# Mutations in an antibody Fv directed at a DUF3006 domain-containing protein

The target was a DUF3006 domain-containing protein from Eubacteriales, possibly a single domain of it, with the sequence: MKQRAIVDRFEGEFIILECDDGKYIKINRANAPAMVGEGMVVWYEDDRILSIDEAETARQEYDLQKRFERLLGRRNLM

The starting antibody Fv had these heavy and light chains: VH: EVQLVQSGAEVKKPGASVKVSCKASGYIFTRSNIYWVRQAPGQGLEWIGEISPKDGNTNFNEKFKSRATLTVDTSTSTAYLELSSLRSEDTAVYYCARGVYFAYWGQGTLVTVSS VL: DIQMTQSPSSLSASVGDRVTITCKASQNVYESFAWFQQKPGKAPKGLIYSADNLESGVPSRFSGSGSGTDFTLTISSLQPEDFATYYCQQLWAYPLTFGQGTKVEIK

Folding the sequences together gives this model.
Amino acid sequence: MKQRAIVDRFEGEFIILECDDGKYIKINRANAPAMVGEGMVVWYEDDRILSIDEAETARQEYDLQKRFERLLGRRNLM
Amino acid sequence: EVQLVQSGAEVKKPGASVKVSCKASGYIFTRSNIYWVRQAPGQGLEWIGEISPKDGNTNFNEKFKSRATLTVDTSTSTAYLELSSLRSEDTAVYYCARGVYFAYWGQGTLVTVSS
Amino acid sequence: DIQMTQSPSSLSASVGDRVTITCKASQNVYESFAWFQQKPGKAPKGLIYSADNLESGVPSRFSGSGSGTDFTLTISSLQPEDFATYYCQQLWAYPLTFGQGTKVEIK
């Protein structure tokens, strides 16, 4: 059964995924789509990234931008 | 809304170079790669390469690697494809696209190479 | 390089018909796969991403299925605006490659 994760970082030939349960797994780059990148939401199964969830990636990036804007607003009040 | 607006048609002679621009709007430019694809008249789609606006990293189809240059200008949200040493078989419509699944495409730029 | 072979190369169909287009990859591409529609004189338009997910604004009569090497695009009830050329693409390995296209024509 495939599961969703976020690409946390790259370490040499490996892609480090943060899973929904907070655990980290390591996937060899040879077992991933060519276009995988840091911060992307992906679907994986076993030791392989099967696909990238571009819609969820964009939604999460939007949410992060909104949080950053609110933080800057708080700084301006200080 | 996401838009990719490309520069106008070009007519070139063999041996020349061409530089096609792709101005992006409606999304955060540095958050999505720009892909370049061409389509010769009556033919299918051929991937040229891609560039990450975030760090400038590129990947090329080996067919074009020696003649193609991909660049970005993040201050104007514009991507560029330069193709040198043009041949008649380079006559095609050149497209930019964005998103890992090529969801959004520019309108295309016809490049005609004839002597 | 991963070769993408579409079948058929062309087909004729009537409005209301169920249309099925297949695409076969020469190697396992898992779910890193997309479908596109292109009308004459226009840029391609994304239809399906990750093998079976509709792009935003694509009518529900379009569906995608498959994984690995065998993929299918289905139009459940063909409409006049669906007469176009359809392309598949793999995004698993560089170079990214497209199928040769399937032209859907009015009967």

The site on the target comprised a loop from Ala30 to Met35, a strand from Arg48 to Ile52, and the helical stretch from Glu54 to Phe68 that follows Asp53. Lys2, Glu38 and Met40 completed it. Residues are numbered sequentially along each chain, without an antibody numbering scheme.

All structures were predicted, and every change in binding was computed from them rather than measured. Each design was made from, and compared with, the leading sequence at the time, called the parent.

## Heavy Val100Ile / light Leu96Val

Heavy Val100Ile/light Leu96Val left predicted affinity essentially unchanged. In CDR-H3, Val100 had rested against target Met35, Met40 and Ile52, with a backbone hydrogen bond to Glu54. Isoleucine reached target Thr57 but lost that bond and the Met35 contact. The shorter light Val96 also drew back from target Met35, which heavy Phe102 now met. These exchanges may have cancelled out, and the parent was retained.

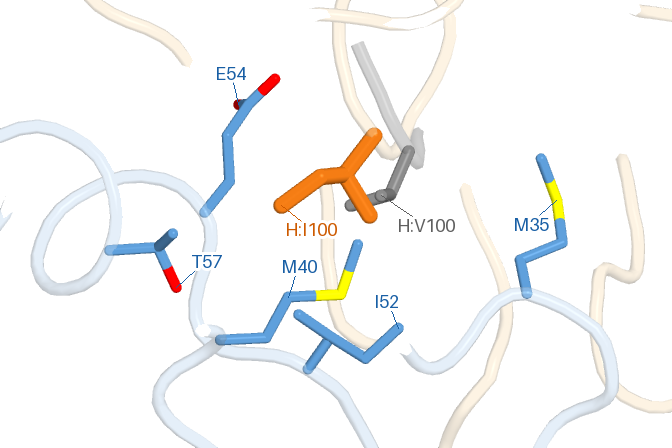
Heavy Val100Ile, with the old side chain in gray, the new one in orange, and target Met35, Met40, Ile52, Glu54 and Thr57 in blue. Here and below, any dashes link polar atoms that lie close in one sampled model; the text counts only contacts that most of the models share.

## Heavy Tyr35Phe

With heavy Tyr35Phe, the modelled interface neither improved nor deteriorated appreciably. Both rings lay against target Met35, suggesting that the hydroxyl added little to this nonpolar contact. Light Ser32 lost its contact with target Pro33 and its main-chain pairing with Leu50, at no evident net cost. Tyrosine stayed.

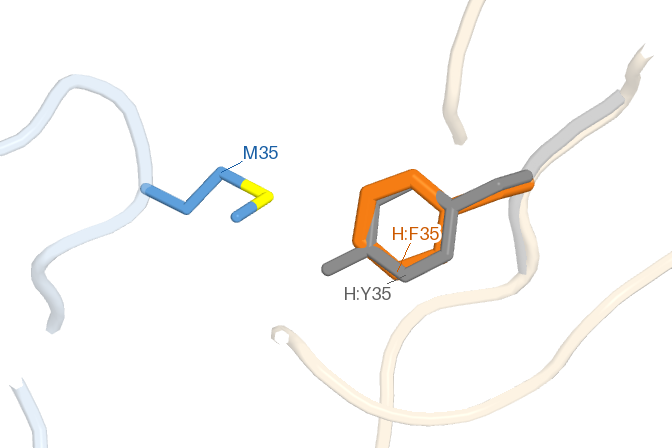
Heavy Tyr35Phe beside target Met35.

## Light Trp92Pro/Tyr94Arg

Predicted affinity decreased sharply with light Trp92Pro/Tyr94Arg, and the pair was discarded. In CDR-L3, Trp92 had covered target Asn31, Ala32, Pro33 and Arg48 and formed a main-chain hydrogen bond with Ala34, which Tyr94 also touched. Proline has neither a broad aromatic face nor an amide hydrogen, and arginine brought charge to a nonpolar contact. Either could have been responsible, but the complex could not be modelled reliably.

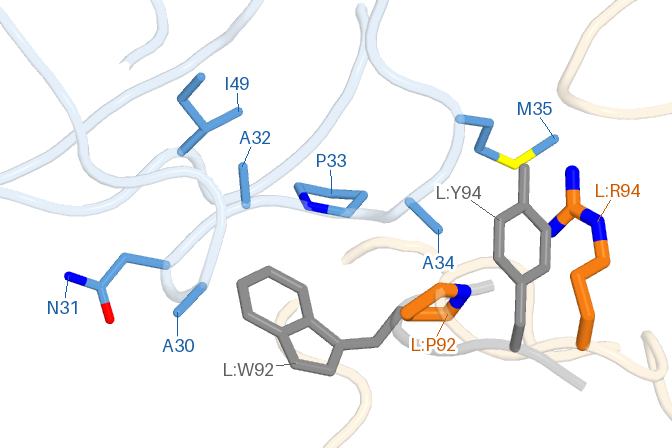
Light Trp92Pro/Tyr94Arg with target Ala30 to Met35 and Ile49.

## Light Tyr30Asp/Ser50Tyr

Light Tyr30Asp/Ser50Tyr made the modelled interface deteriorate severely, so the parent stood. Tyr30 had lain across target Arg48 and Leu50, hydrogen bonding to the arginine, while Ser50 bonded to the backbone of target Ile52. Aspartate could complement arginine but offers leucine little surface, and tyrosine may have been too large so close to the strand. With no dependable binding geometry, both explanations remained tentative.

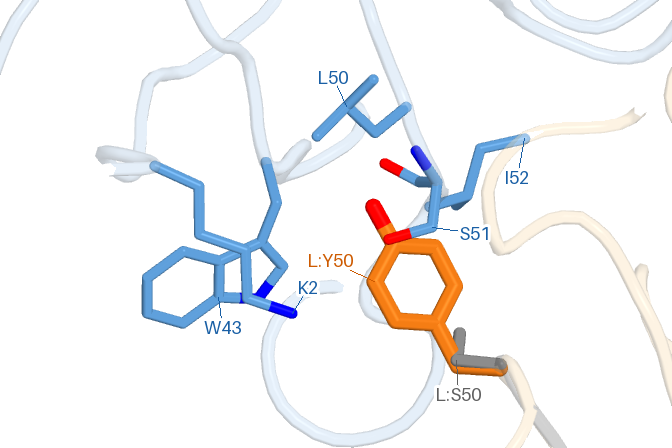
Light Ser50Tyr, overlaid on the parent's pose, with target Lys2, Trp43, Leu50, Ser51 and Ile52.

## Light Leu91Val

Light Leu91Val had little effect on predicted affinity. Valine preserved leucine's contact with target Met35, although light Ser32 slipped away from target Pro33. The position appeared to tolerate a smaller aliphatic group, but the mutation was not adopted.

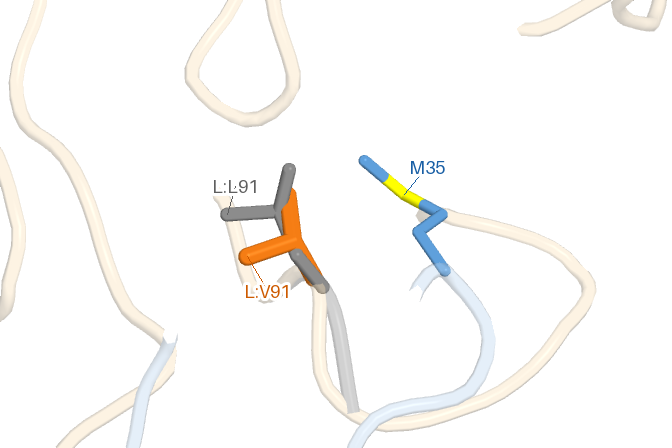
Light Leu91Val beside target Met35.

## Light Ser32Arg/Leu91Asn

A large decrease in predicted affinity followed light Ser32Arg/Leu91Asn, which was rejected. Ser32 had sat against target Pro33, bonding to the Leu50 backbone through both its main chain and its hydroxyl. Arginine probably crowded this junction, while asparagine placed a polar amide where leucine had met target Met35. The new arrangement was too uncertain to interpret.

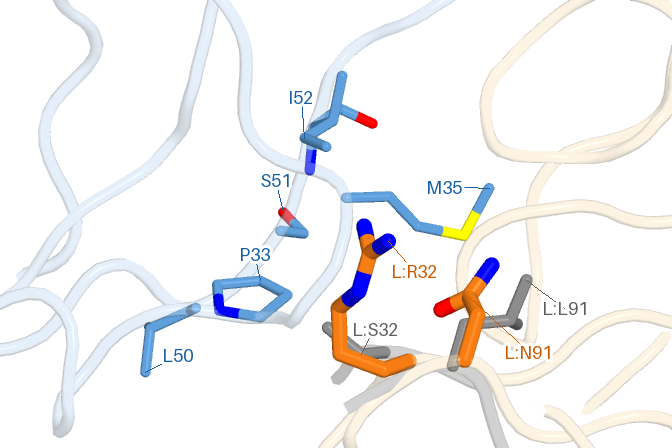
Light Ser32Arg/Leu91Asn with target Pro33, Met35, Leu50, Ser51 and Ile52.

## Heavy Tyr101His

The modelled interface deteriorated with heavy Tyr101His, and tyrosine was kept. Its ring had contacted target Ile52 and Glu54, and it had hydrogen bonded to the Ile52 backbone. Histidine made hydrogen bonds to Glu54 but no longer reached Ile52, and light Glu31 and Ser32 lost their main-chain pairing with target Leu50. The new bonds apparently did not compensate for a looser hold on the strand.

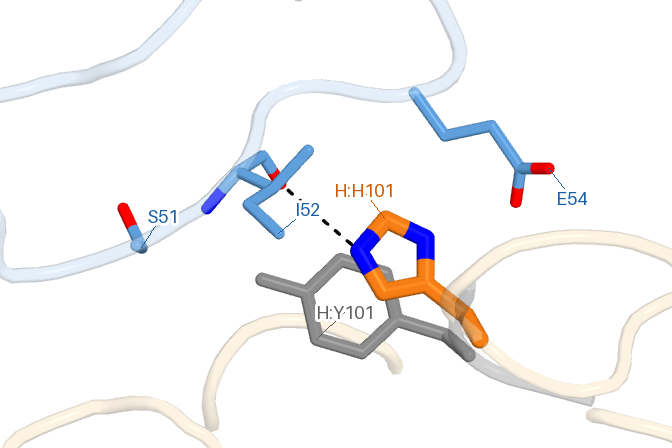
Heavy Tyr101His with target Ser51, Ile52 and Glu54.

## Light Tyr49Glu/Leu91Ile

Predicted affinity increased with light Tyr49Glu/Leu91Ile, and this design became the parent. Tyr49, a framework residue, had only grazed target Ala55. Glutamate lay against target Glu54 and hydrogen bonded to the backbone of Glu54 and Ala55. Exposed amides at the start of a helix suit a carboxylate, which may have outweighed repulsion from target Asp53 and Glu54. Ile91 maintained the contact with target Met35, while heavy Val100 lost target Met40. The new bonds offered a plausible explanation, though neither mutation was tested alone.

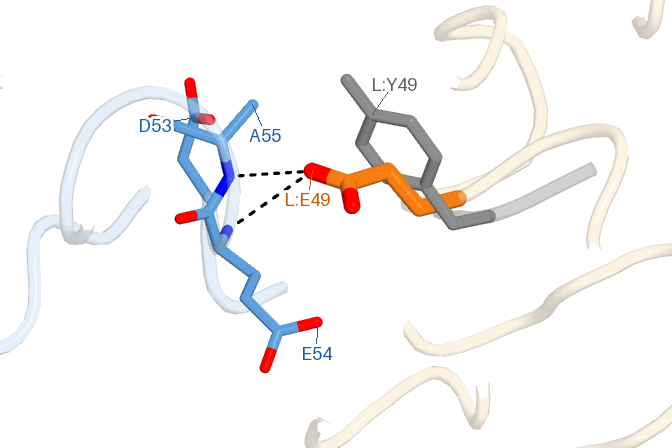
Light Tyr49Glu with target Asp53, Glu54 and Ala55.

## Heavy Val100Ala

Heavy Val100Ala improved the modelled interface markedly and was carried forward. Alanine gave up valine's contact with target Met35 but kept those with Ile52 and Glu54, including the backbone hydrogen bond. Heavy Phe102 met target Met35, and salt bridges formed from heavy Lys54 to target Glu38 and from heavy Arg98 to target Glu61. Light Glu49 also eased away from the charge of target Glu54, although light Glu31 and Tyr94 lost some packing. Removing bulk probably let the heavy chain settle into a better position.

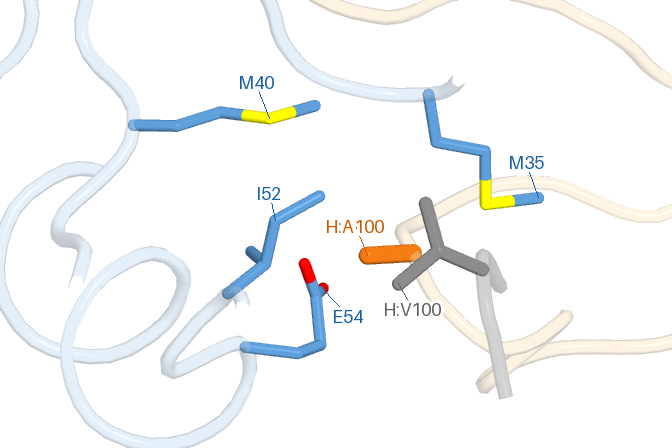
Heavy Val100Ala with target Met35, Met40, Ile52 and Glu54.

## Heavy Gly99Arg/Tyr101Phe

Heavy Gly99Arg/Tyr101Phe decreased predicted affinity substantially and was set aside. Where glycine had made little contact, arginine reached target Ala58 and formed salt bridges with Glu54 and Glu61. Phe101 still touched target Ile52 but lost the hydrogen bond to it and the contact with Glu54. Heavy Ala100 and Ala103 also left target Glu54, and light Ile91 left target Ile52. The missing hydroxyl, the added bulk or both may have disturbed the fit of CDR-H3.

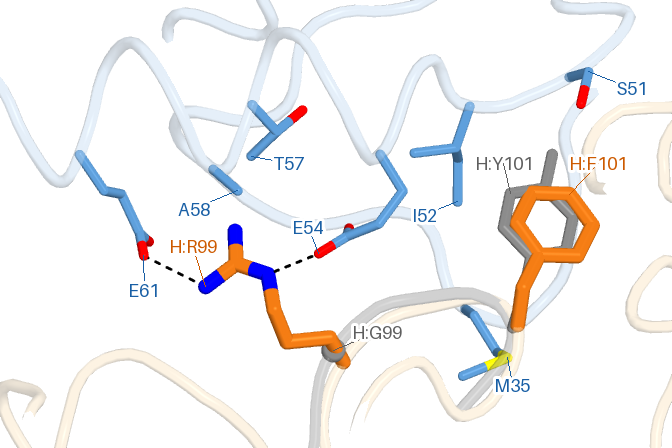
Heavy Gly99Arg/Tyr101Phe with target Met35, Ile52, Glu54, Ala58 and Glu61.

## Heavy Ala103Ser / light Glu49Tyr

Under heavy Ala103Ser/light Glu49Tyr, the modelled interface deteriorated greatly, leaving the parent in place. The restored tyrosine touched target Glu54 but lacked glutamate's hydrogen bonds to the helix backbone. Ser103 hardly reached target Glu54, against which alanine had rested, and heavy Arg98 lost its salt bridge to target Glu61. This was consistent with a useful role for light Glu49, although the serine could have shared in the loss.

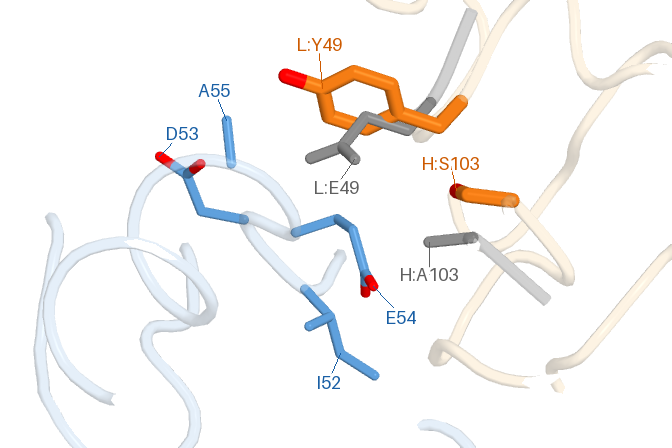
Heavy Ala103Ser/light Glu49Tyr with target Ile52, Asp53, Glu54 and Ala55.

## Light Ala93Leu/Tyr94Phe

Predicted affinity decreased steeply with light Ala93Leu/Tyr94Phe, and neither mutation was kept. Leucine, like alanine, only brushed target Ala34. Phe94 remained against that residue but lacked the hydrogen bond that tyrosine made to its backbone in this parent, and light Ser32 lost target Pro33. These modest changes did not readily explain so large an effect.

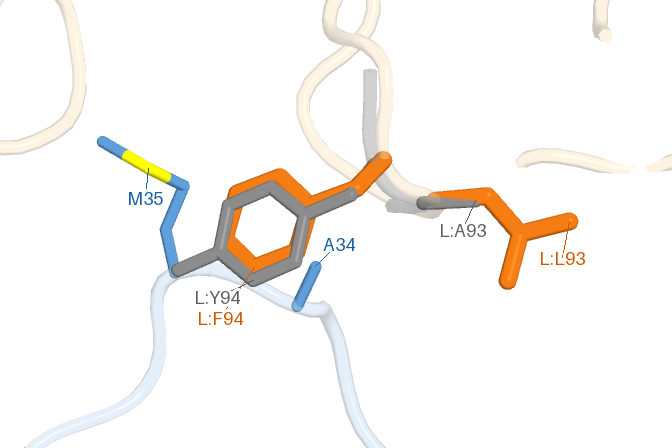
Light Ala93Leu/Tyr94Phe with target Ala34 and Met35.

## Light Ser32Val

Light Ser32Val caused a pronounced deterioration of the modelled interface, and serine was retained. Valine still touched target Pro33, but the hydrogen bonds to the Leu50 backbone disappeared. Further away, heavy Tyr35 left target Met35 and heavy Arg98 lost target Glu61, which heavy Arg31 now touched. A branched, nonpolar group seemed unable to replace a small hydroxyl against the strand, and may have shifted the whole Fv.

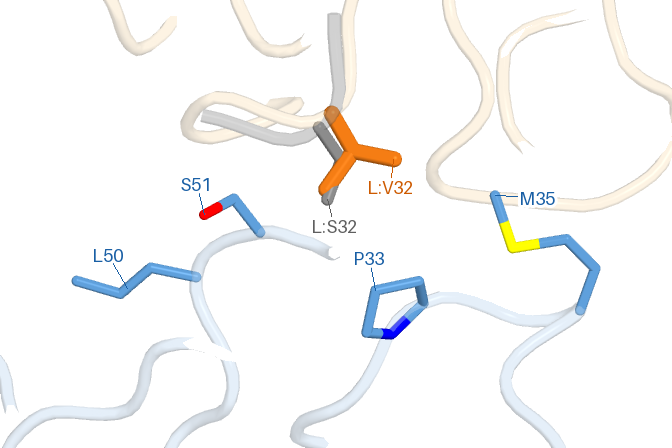
Light Ser32Val with target Pro33, Met35, Leu50 and Ser51.

## Heavy Tyr101Asn

With heavy Tyr101Asn, predicted affinity decreased and the parent was unchanged. Asparagine touched target Glu54 but neither contacted nor bonded to Ile52. Heavy Ala100 and Ala103 lost target Glu54, and light Ile91 lost a main-chain bond to target Ala34. As with histidine, a shorter polar side chain appeared unable to span strand and helix.

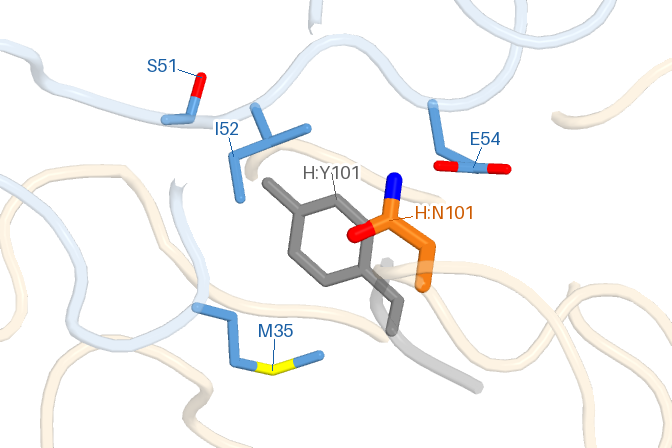
Heavy Tyr101Asn with target Met35, Ser51, Ile52 and Glu54.

## Heavy Lys54Arg / light Ser32Asn

The modelled interface deteriorated considerably with heavy Lys54Arg/light Ser32Asn, which was not pursued. Arginine preserved the salt bridge to target Glu38 and added packing there. Asn32 kept the contact with target Pro33 and a hydrogen bond to the Leu50 backbone, but lost the main-chain pairing, and light Glu31 no longer lay against that leucine. The losses suggested that even a polar replacement was too large at light position 32, although its effect was not isolated.

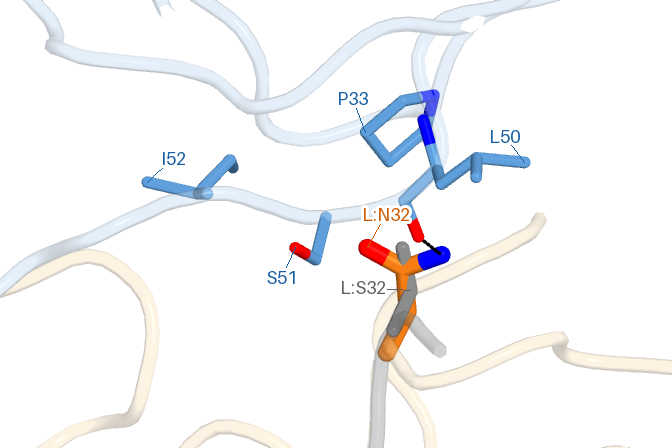
Light Ser32Asn with target Pro33, Leu50, Ser51 and Ile52.

## Heavy Tyr101Arg / light Ser50Ile

Heavy Tyr101Arg/light Ser50Ile produced a large decrease in predicted affinity and was dropped. Both original residues had hydrogen bonded to the backbone of target Ile52, and light Ser50 also to target Ser51. Isoleucine's side chain cannot make such bonds, and arginine lacks tyrosine's rigid ring. The hold on the strand was probably weakened, but no trustworthy model of the complex emerged.

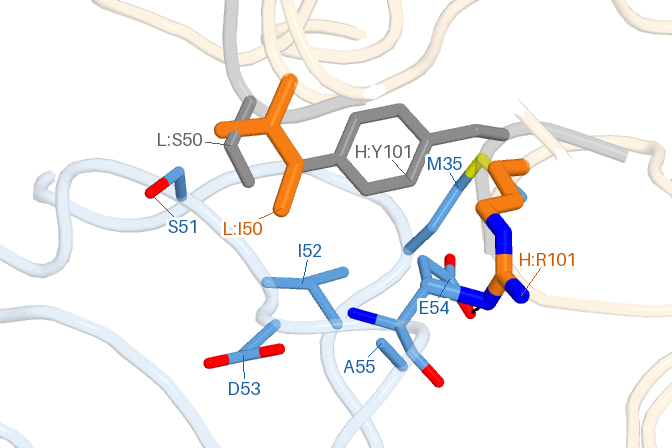
Heavy Tyr101Arg/light Ser50Ile with target Met35 and Ser51 to Ala55.

## Heavy Arg98Lys / light Leu96Val

The modelled interface improved with heavy Arg98Lys/light Leu96Val, making this the new parent. Lysine maintained the salt bridge to target Glu61, and Val96, like the leucine before it, lay only at the margin of target Met35. Light Tyr94 gained contact with that methionine while losing its hydrogen bond to target Ala34. The contacts did not clearly account for the gain or assign it to either mutation.

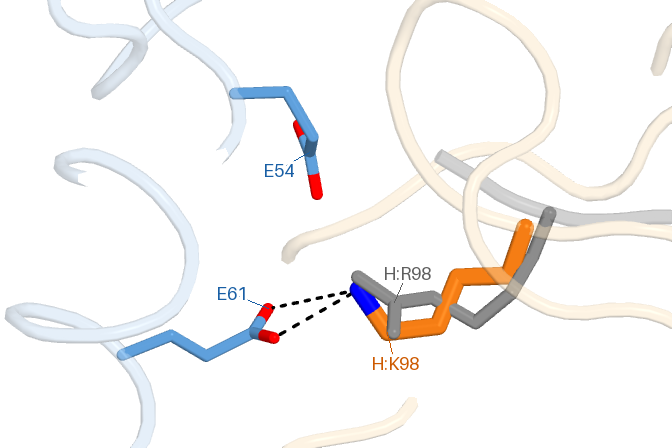
Heavy Arg98Lys with target Glu54 and Glu61.

## Heavy Ala100Ile / light Ala93Ser

Predicted affinity decreased strongly with heavy Ala100Ile/light Ala93Ser, so the parent was preserved. Isoleucine added contacts with target Met35 and Met40, while Ser93 remained peripheral to target Ala34. However, the salt bridges from heavy Lys54 and Lys98 to target Glu38 and Glu61 broke, and light Glu49 again approached the charge of target Glu54. This largely reversed the changes seen with heavy Val100Ala, implicating bulk at that position without excluding an effect of the serine.

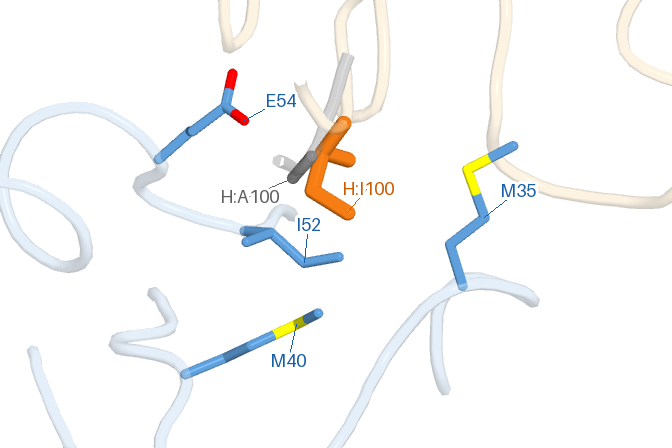
Heavy Ala100Ile with target Met35, Met40, Ile52 and Glu54.

## The resulting design and the preferences of the site

The best design carried heavy Arg98Lys/Val100Ala and light Tyr49Glu/Leu91Ile/Leu96Val. Its interface was modelled with confidence, and its predicted affinity was much higher than at the start. Its sequences were: VH: EVQLVQSGAEVKKPGASVKVSCKASGYIFTRSNIYWVRQAPGQGLEWIGEISPKDGNTNFNEKFKSRATLTVDTSTSTAYLELSSLRSEDTAVYYCAKGAYFAYWGQGTLVTVSS VL: DIQMTQSPSSLSASVGDRVTITCKASQNVYESFAWFQQKPGKAPKGLIESADNLESGVPSRFSGSGSGTDFTLTISSLQPEDFATYYCQQIWAYPVTFGQGTKVEIK

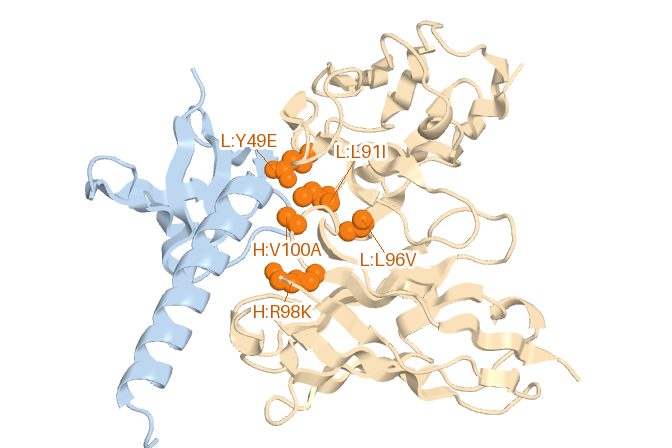
The final complex, with the target in pale blue, the binder in pale orange and the side chains that differ from the start as orange spheres.

The predictions favored close hydrogen bonding to the backbone of the target strand at Leu50 and Ile52. This called for a small hydroxyl at light 32 and a long, hydroxyl-bearing ring at heavy 101, the two requirements best supported by single mutations. Light Ser50 and Tyr30 also engaged the strand, but were changed only in pairs.

Along the target loop from Asn31 to Met35, the favored surface was aromatic and aliphatic, formed chiefly by light Trp92, Tyr94 and Ile91 and heavy Tyr35 and Phe102. Conservative nonpolar changes were tolerated at heavy 35 and light 91.

Near the target helix, the predictions favored alanine at heavy 100 and, less certainly, a carboxylate at light 49 facing the backbone of target Glu54 and Ala55. Positive side chains at heavy 54 and 98 complemented target Glu38 and Glu61.

The changes to avoid, by these predictions, were enlarging light 32 or heavy 100, shortening heavy 101, and replacing light Trp92 and Tyr94 together with proline and arginine. Added salt bridges or nonpolar contacts did not rescue designs in which the fit elsewhere had loosened.